# Fitting a nanobody to ribosomal protein bS20

The surface covered by this nanobody has two parts. One is the end of a helix and the adjoining loop, where a hydrophobic side chain sits among charged ones. The other is a helix rich in lysine and arginine that runs toward the C-terminus. Both belong to small ribosomal subunit protein bS20, from a candidate phylum of bacteria.

Target sequence: MPIKDAGKKDVRQNERRQVRNLRKKRELHDLIQDFDNAIKDEKFAEAEQMLPTIQKKLDKASNSFLKRGRAQRKVSRLNKRLNTAKASA

Starting nanobody: EVQLVESGGGLVQPGGSLRLSCTASGMSGFILKMGWYRQAPGNQRELAATITGRGRTKYADSVKGRFTISRDKNTVYLQMNSLKPEDTAVYYCHLLLMPPGGGGVDYWGQGTQVTVSS

The predicted pose of the binder on its target:
């Protein structure tokens, strides 16, 4: 029954991966929310300092649960949001 | 759908006062800036006053000391005192919105006429 036992291990590993990916999605969402909150509070230097960390996490997500093009669009949109907000201040 | 509802325009004698209001509704995201722009016949639309989400204000030099912009949540007000014939214009409410996941979006009201005449 080795094939049956390997299949059960594979199911458990997939479930653990799904849980880790969900936690990473929440962490990324929260960080992007913190970025937007900094913009809302007109703390642009703080928002700008968050961008390298957000980009790193988006790049890591593009290796697992987020398509590369979508990750690049998110980074582009965050930069545009910061620039628009700085210009309007 | 985003809507801007303006009120408070009208006819007033020089030296008089008017209070404009504009309420924004139907939005997602957060307000970066609201304000009032004005356009007299034959002229380009120009800034009168703006206020940011944190309450920083800007005024055109021509209205400083006479106009006061304020905001309560999604409603922006323009108190216009010591009105002059040169203030005669259509006043447009402006909203700069930061929607979720996108870039900033400008919205404009339909305009309200302010006429200052003897």
């Amino acid at each position: 029954m080795p094939i049956k036992d390997a299949g059960k291990k594979d199911v458990r590993q997939n479930e653990r991966r799904q849980v880790r990916n969900l936690r990473k999605k929440r962490e990324l969402h929260d960080l992007i929310q913190d970025f937007d909150n900094a913009i809302k509070d007109e703390k642009f230097a703080e928002a700008e300092q968050m961008l390298p960390t957000i980009q790193k996490k988006l790049d890591k997500a593009s290796n697992s649960f987020l398509k590369r093009g979508r990750a690049q669009r998110k980074v582009s949109r965050l930069n545009k949001r910061l620039n628009t907000a700085k210009a309007s201040a | 759908e985003v809507q801007l509802v303006e009120s408070g325009g009208g006819l007033v004698q020089p030296g008089g006062s008017l209070r404009l209001s504009c309420t924004a509704s139907g939005m997602s995201g957060f307000i970066l800036k609201m304000g009032w722009y004005r356009q007299a016949p034959g002229n380009q639309r120009e800034l009168a006053a703006t206020i940011t989400g944190r309450g920083r204000t800007k005024y055109a030099d021509s209205v400083k000391g006479r106009f006061t912009i304020s905001r309560d949540k999604n409603t922006v007000y323009l108190q216009m005192n010591s009105l002059k014939p040169e203030d005669t214009a259509v006043y447009y409410c402006h909203l700069l919105l930061m929607p979720p996941g996108g870039g900033g979006v400008d919205y404009w009201g339909q305009g309200t006429q302010v006429t200052v005449s003897s």

Numbering runs sequentially along each chain, with no antibody scheme. Every structure and outcome here comes from computer prediction, and none has been measured. Mutations are always in the binder, and each round is built on and compared with the best design so far.

## Across the three binding loops

Round 1 combines F30S, L32G, K58E and G101Y. In CDR1, F30 rests on target I39 and K40, and L32 on target A85. In CDR2, K58 hydrogen-bonds to the backbone of target A89, while G101 in CDR3 grazes target R77 and R81. Predicted affinity falls sharply, and no reliable pose emerges. Stripping two hydrophobic side chains may be responsible, but four simultaneous changes cannot be separated.

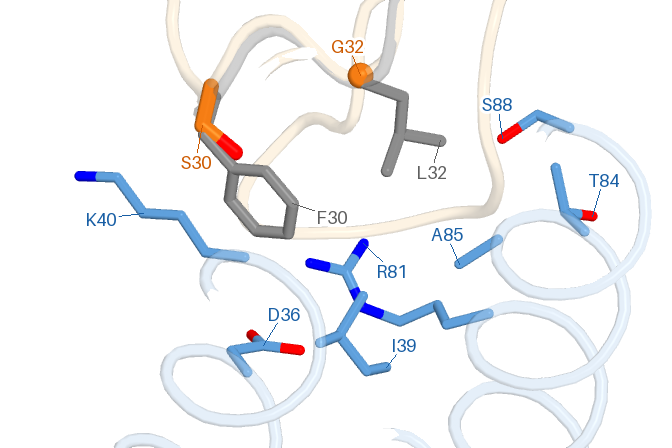
F30S and L32G, overlaid on the earlier pose near target I39, K40 and A85, with old side chains gray, new ones orange and target residues blue. The close-ups each come from a single predicted structure, whose polar contacts are dashed; some don't hold up in repeat predictions, and the text doesn't count them.

Round 2 introduces F30Y, T52Y, M98Y and P99Y. Besides F30's packing, these affect T52's hydrogen bond to target E42, M98's contact with target R81 and T84, and P99's backbone hydrogen bond to that arginine. The variant ranks far worse and cannot be placed with confidence. Four tyrosines may be too much bulk.

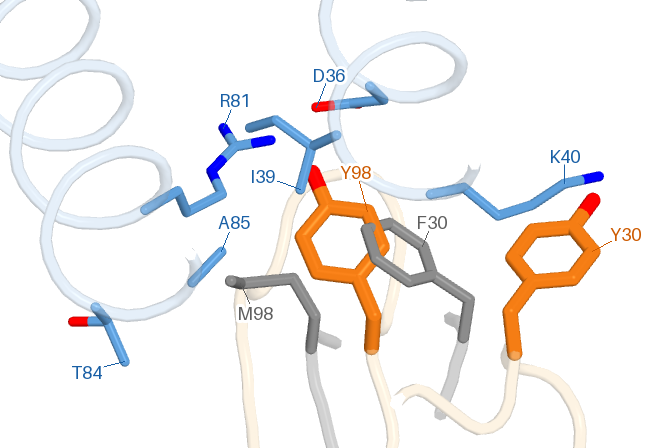
M98Y and F30Y near target I39, K40, R81 and T84.

Round 3 pairs K58R with G101D, replacing the lysine bonded to target A89 and the glycine near target R77. Predicted affinity rises, and both mutations are carried forward. D101 forms salt bridges with target K74 and R77, whereas R58 has no steady partner and M98 leaves target T84. A carboxylate suits this basic helix, making D101 the likelier contributor.

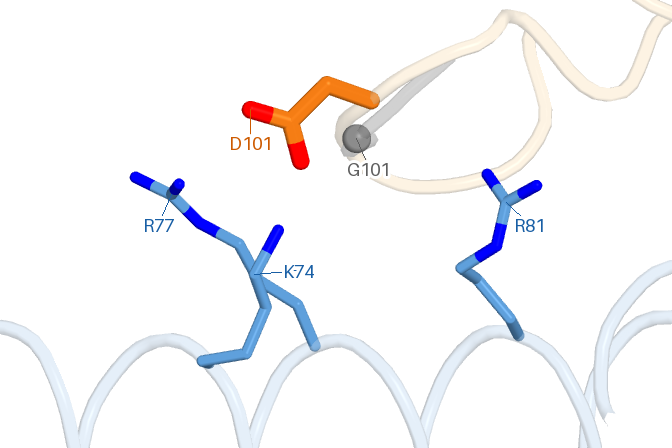
G101D beside target K74, R77 and R81.

## The hydrophobic patch and the basic helix

Round 4 makes F30L alone, changing the ring that lies on target I39 and K40. This is predicted to destabilize the complex severely, leaving no dependable pose. Leucine is also hydrophobic, so the site probably needs phenylalanine's size or flat shape.

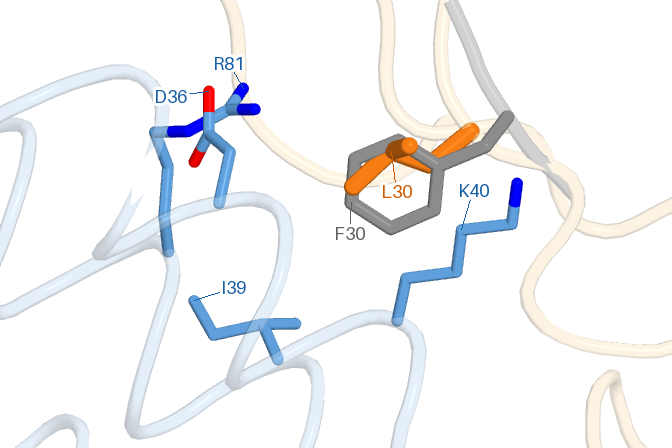
F30L near target D36, I39 and K40.

Round 5 makes D101A, removing the partner of target K74 and R77. Predicted affinity decreases steeply, and the placement becomes uncertain. Lost charge pairing is a plausible cause, though an incomplete one, since the starting design docks with glycine here.

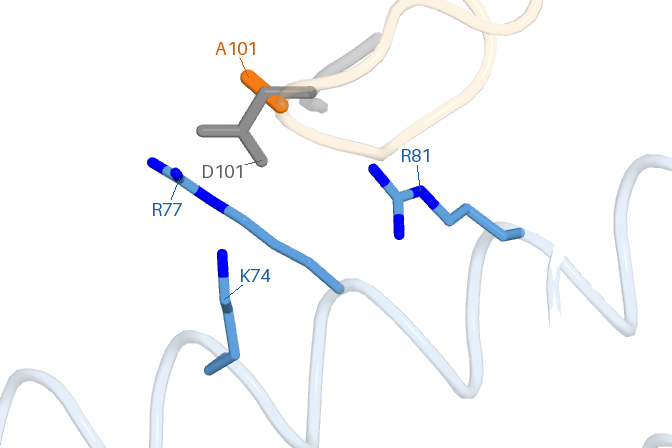
D101A beside target K74 and R77.

Round 6 brings F30W, R54N, P99G and D101Y. The old residues supply, respectively, packing on target I39 and K40, contacts with target D41 and E42, a backbone bond to target R81, and the two salt bridges. The design ranks worse. W30 shifts to target D36 and K40, N54 only packs on target E42, G99 loses contact, and Y101 leans on target R77. The lost polar bonds may explain the decline, yet a pose survives without aspartate at 101.

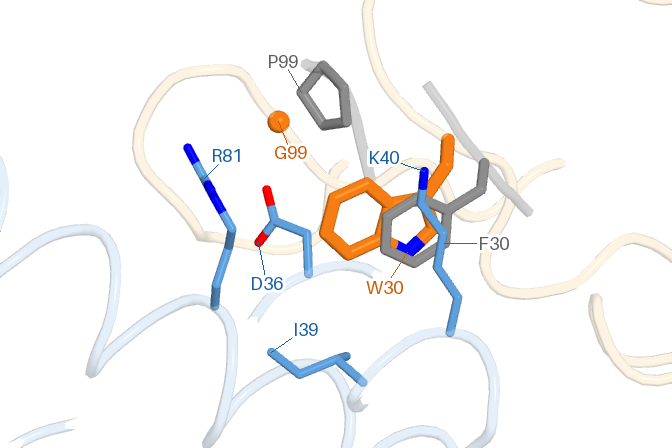
F30W and P99G near target D36, I39, K40 and R81.

In round 7, M98K replaces the methionine lying against target R81. Predicted affinity falls a long way, with no trustworthy pose. Methionine can pack along an arginine's carbon chain, whereas lysine probably brings repulsion.

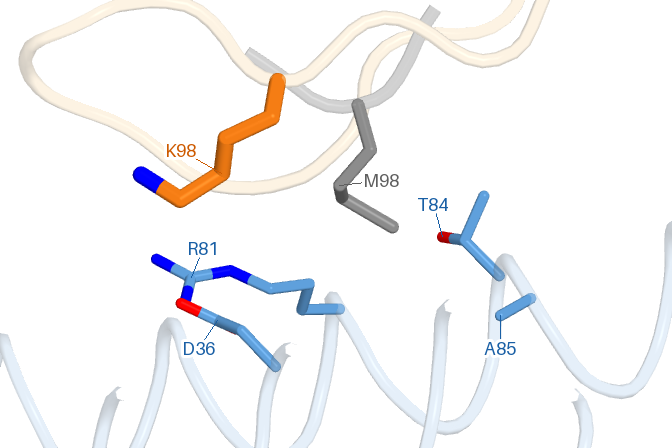
M98K near target R81, T84 and A85.

Round 8 combines F30K and R56N. F30 covers target I39 and K40, while R56 now only brushes target E42 and A89. The variant ranks much worse, and its pose is unresolved. Trading the ring for a positive charge beside a target lysine is the more obvious suspect.

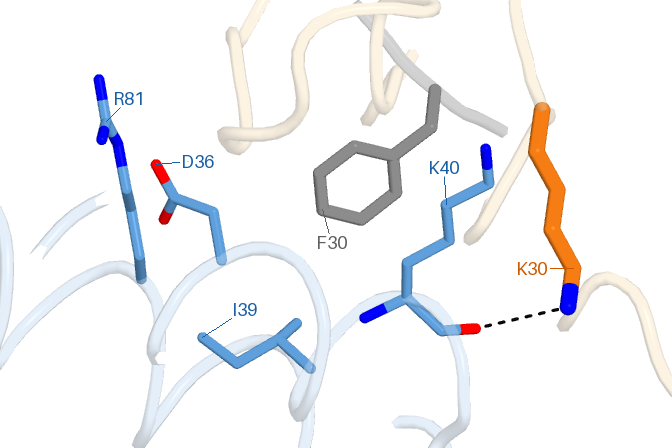
F30K near target D36, I39 and K40.

## Around target R81 and the C-terminal end

Round 9 tries R56K and G102H. R56 is marginal, and G102 makes a backbone hydrogen bond to target R81. Predicted affinity decreases. K56 packs on target A89 and H102 keeps the backbone bond, but D101 loses its salt bridge to target R77, which may be the cost.

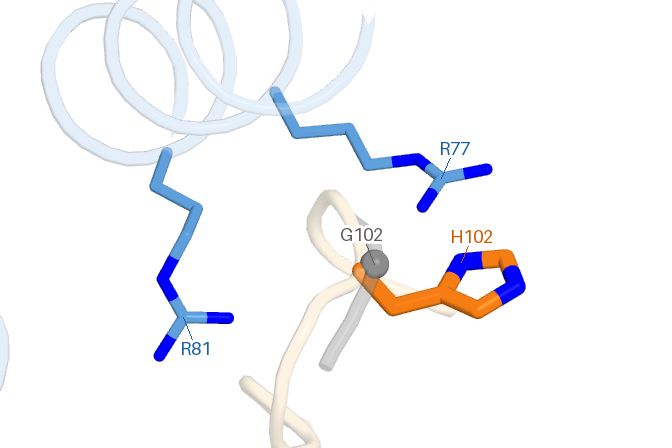
G102H beside target R77 and R81.

Round 10 makes K33R and G102D, where K33 rests on target S88 and G102 bonds to target R81. The pair is predicted to destabilize the complex. R33 gains a salt bridge to target E42 and hydrogen bonds to target A85 and S88, and D102 retains the backbone bond. However, T52 and R54 lose their hydrogen bonds to target E42, and F30 leaves target I39. The new contacts seem to displace useful ones.

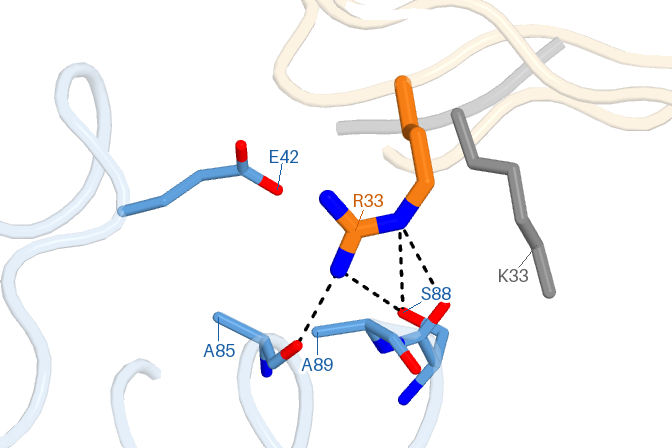
K33R among target E42, A85, S88 and A89.

Round 11 combines G53L, P99A, G102F and G103D. G53 skims target E42, G103 skims target R81, and the other two bond to that arginine through the backbone. The design ranks worse. Both backbone bonds persist, L53 reaches target K40, and D103 contacts target K80, R81 and T84. Again CDR2 loses its hydrogen bonds to target E42, possibly outweighing these gains.

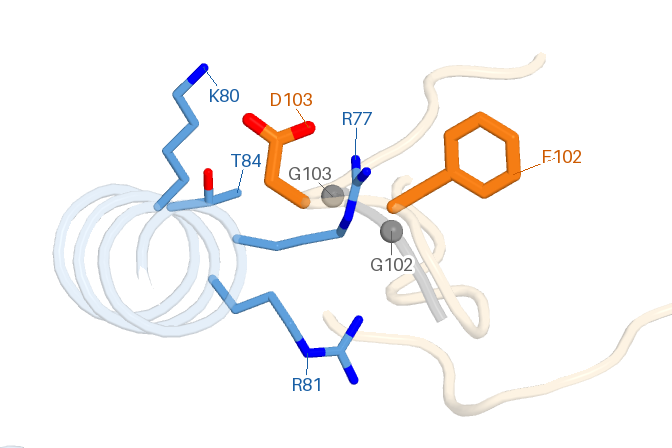
G103D and G102F near target K80, R81 and T84.

Round 12 introduces G53E, M98Q, P99G and D101N. G53 lies near target E42, M98 and P99 engage target R81, and D101 pairs with target K74 and R77. Predicted affinity falls heavily, and no convincing pose remains. Neutralizing the aspartate, loosening the loop and adding an acid near another acid could each contribute.

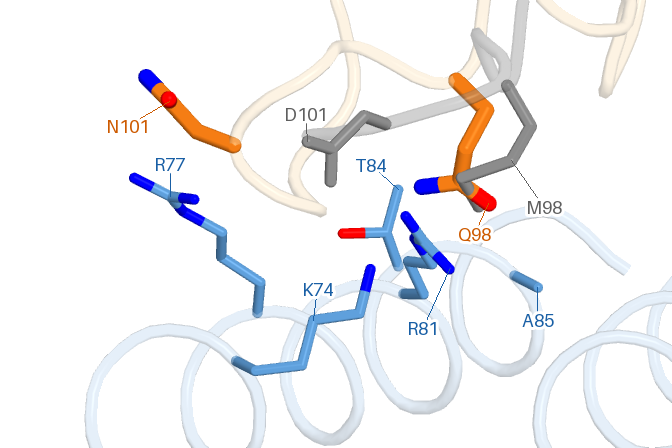
M98Q and D101N near target K74, R77 and R81.

## Between the two helices

Round 13 makes L32Y, enlarging the residue on target A85. Predicted affinity is essentially unchanged, and leucine stays. Y32 reaches target I39 and hydrogen-bonds to the backbone of target A85, but F30 loses target I39 and T52 loses target E42. A ring fits here, although gains and losses appear to cancel.

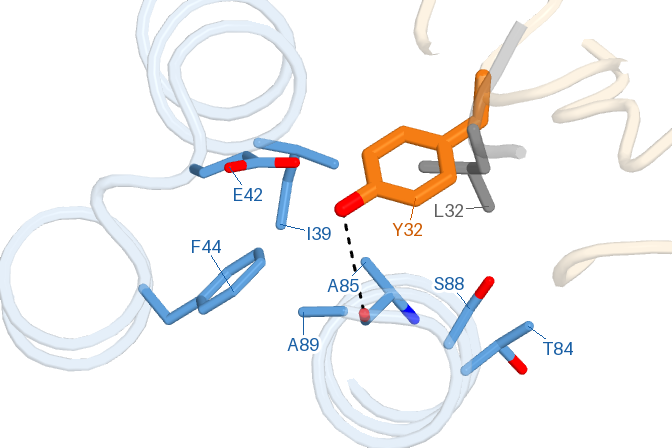
L32Y among target I39, F44 and A85.

Round 14 pairs F30H with D101F, altering both the packing on target I39 and K40 and the salt bridges to target K74 and R77. The design ranks far worse, without a credible pose. Both positions have already proved sensitive individually, so either change could be responsible.

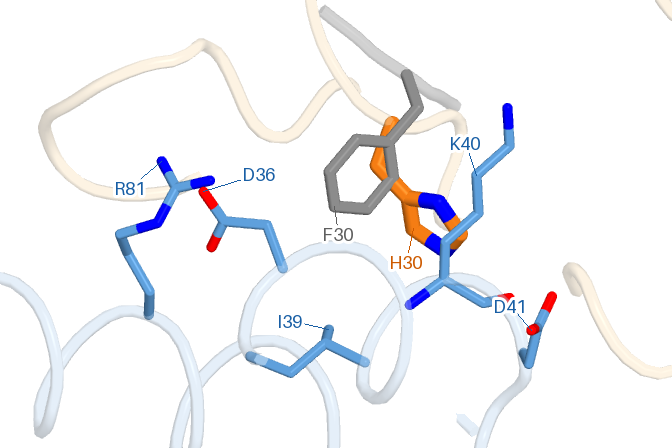
F30H near target D36, I39 and K40.

## CDR3 and the neighbouring loops

Round 15 makes G103V, at a glycine with only a glancing contact to target R81. Predicted affinity increases, and V103 joins the best design so far. It packs on target K80, though K33 slips off target S88. Valine probably covers the lysine's carbon chain and may also stiffen a glycine-rich loop.

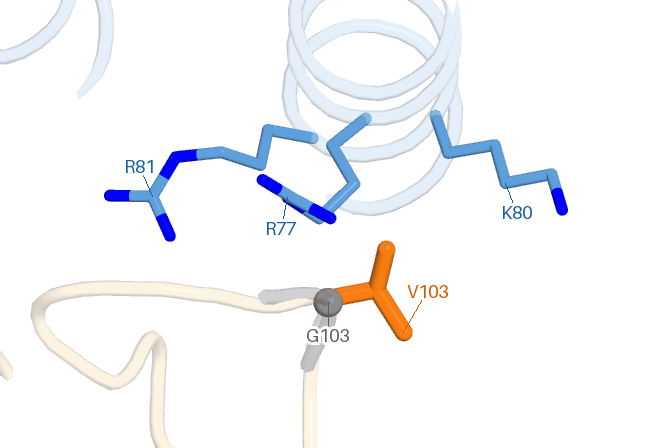
G103V beside target R77, K80 and R81.

Round 16 tests G102Y, at the glycine bonded to target R81. The variant ranks about the same and is not kept. Y102 preserves the bond, as one might expect of a backbone interaction. Additional contacts elsewhere, including a salt bridge from R54 to target D41, bring no clear benefit.

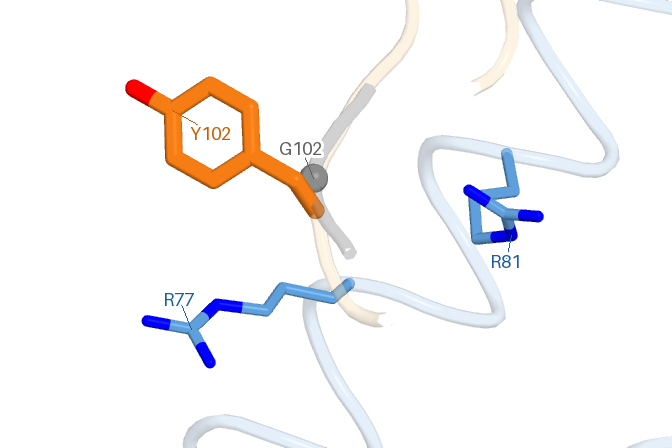
G102Y beside target R77 and R81.

Round 17 combines F30Q, L32S, T52R and R54K. The first two residues pack on target I39, K40 and A85, and the others engage target D41 and E42. These mutations are predicted to destabilize the complex greatly, and the pose is in doubt. As in round 1, both hydrophobic CDR1 contacts turn over at once, a likely but unproven cause.

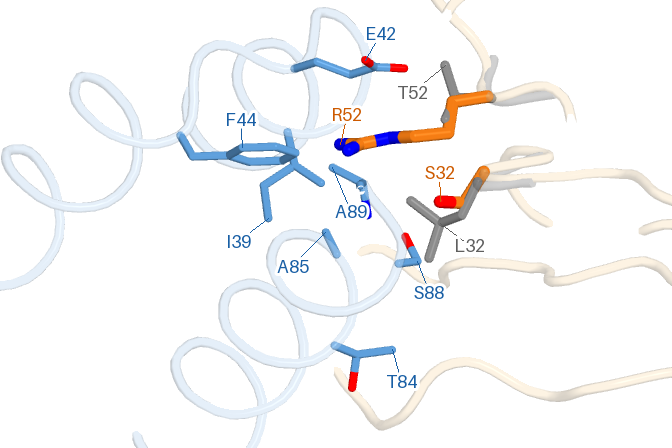
T52R and L32S, overlaid on the earlier pose near target I39, E42 and A85.

Round 18 makes G53P, G102R, V103L and G104D. G53 and G104 scarcely reach target E42 and T84, G102 bonds to target R81, and V103 rests on target K80. Predicted affinity decreases sharply. R102 keeps the backbone bond, L103 covers target R77 and K80, and D104 hydrogen-bonds to target T84, while D101 loses its bridge to target R77. Arginine beside a basic helix may be unfavorable, but the contacts do not explain so large a drop.

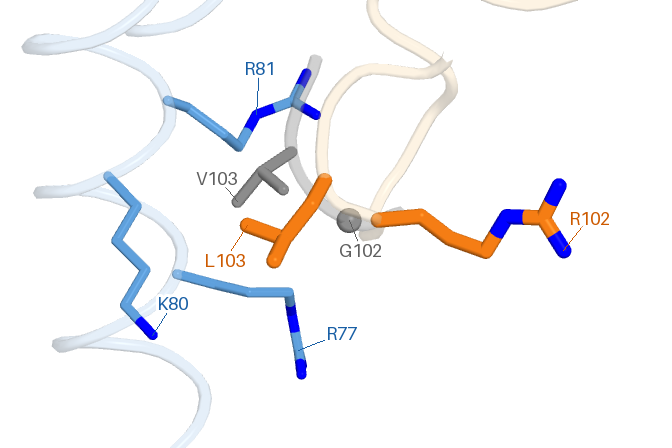
V103L and G102R near target R77, K80 and R81.

Round 19 introduces L32F, T52H, P100L and G102Y. L32 touches target A85, T52 bonds to target E42, P100 grazes target R81, and G102 bonds to it. Predicted affinity rises, and all four are kept. F32 spans both helices, contacting target I39, F44, A85, S88 and A89. H52 packs on target A89, L100 has no stable partner, Y102 holds the backbone bond, and K33 hydrogen-bonds to target S88, although R54 leaves target E42. The broad packing of F32 is an appealing explanation, but it is never tested alone.

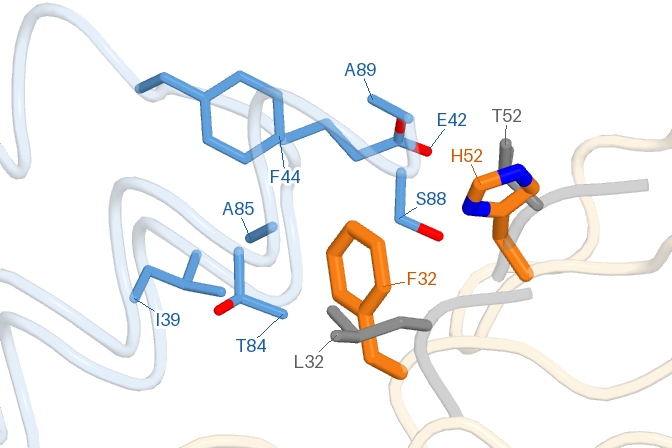
L32F and T52H among target I39, E42, F44, A85 and A89.

## The whole interface

The best design overall comes from round 19 and carries L32F, T52H, K58R, P100L, G101D, G102Y and G103V. It ranks far better than the start, with a confidently predicted interface.

Final nanobody: EVQLVESGGGLVQPGGSLRLSCTASGMSGFIFKMGWYRQAPGNQRELAATIHGRGRTRYADSVKGRFTISRDKNTVYLQMNSLKPEDTAVYYCHLLLMPLDYVGVDYWGQGTQVTVSS

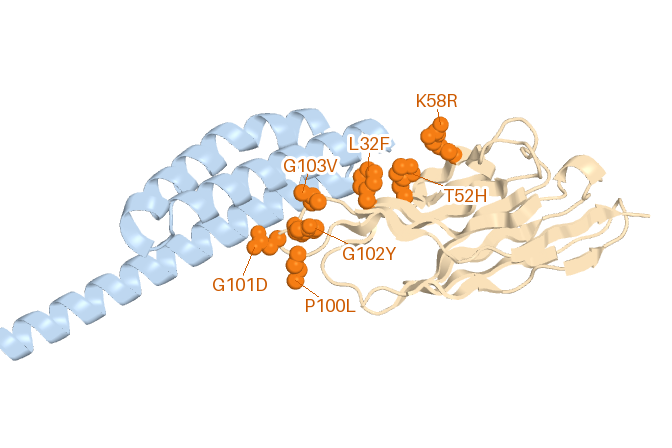
The final complex, with the target pale blue, the binder pale orange and the side chains that differ from the start as orange spheres.

On the hydrophobic patch, the predictions favor phenylalanine at binder position 30, against target D36, I39 and K40. Every variant replacing it ranks worse, although only leucine is tested alone. A second phenylalanine at 32 appears to suit the space between target I39, F44 and A85.

Along the basic helix, they favor aspartate at 101, which pairs with target K74 in the final model, methionine at 98 against target R81, and valine at 103 against target R77 and K80. Positions 99 and 102 bond to target R81 through the backbone, and glycine and tyrosine serve about equally at 102. At the edge, binder R54 and R56 pair with target D41 and E42, while binder K33 and R58 hydrogen-bond to target S88 and A89.

The predictions argue against shrinking the ring at 30, removing the acid at 101, placing positive charge at 98, and adding contacts that come at the expense of existing ones.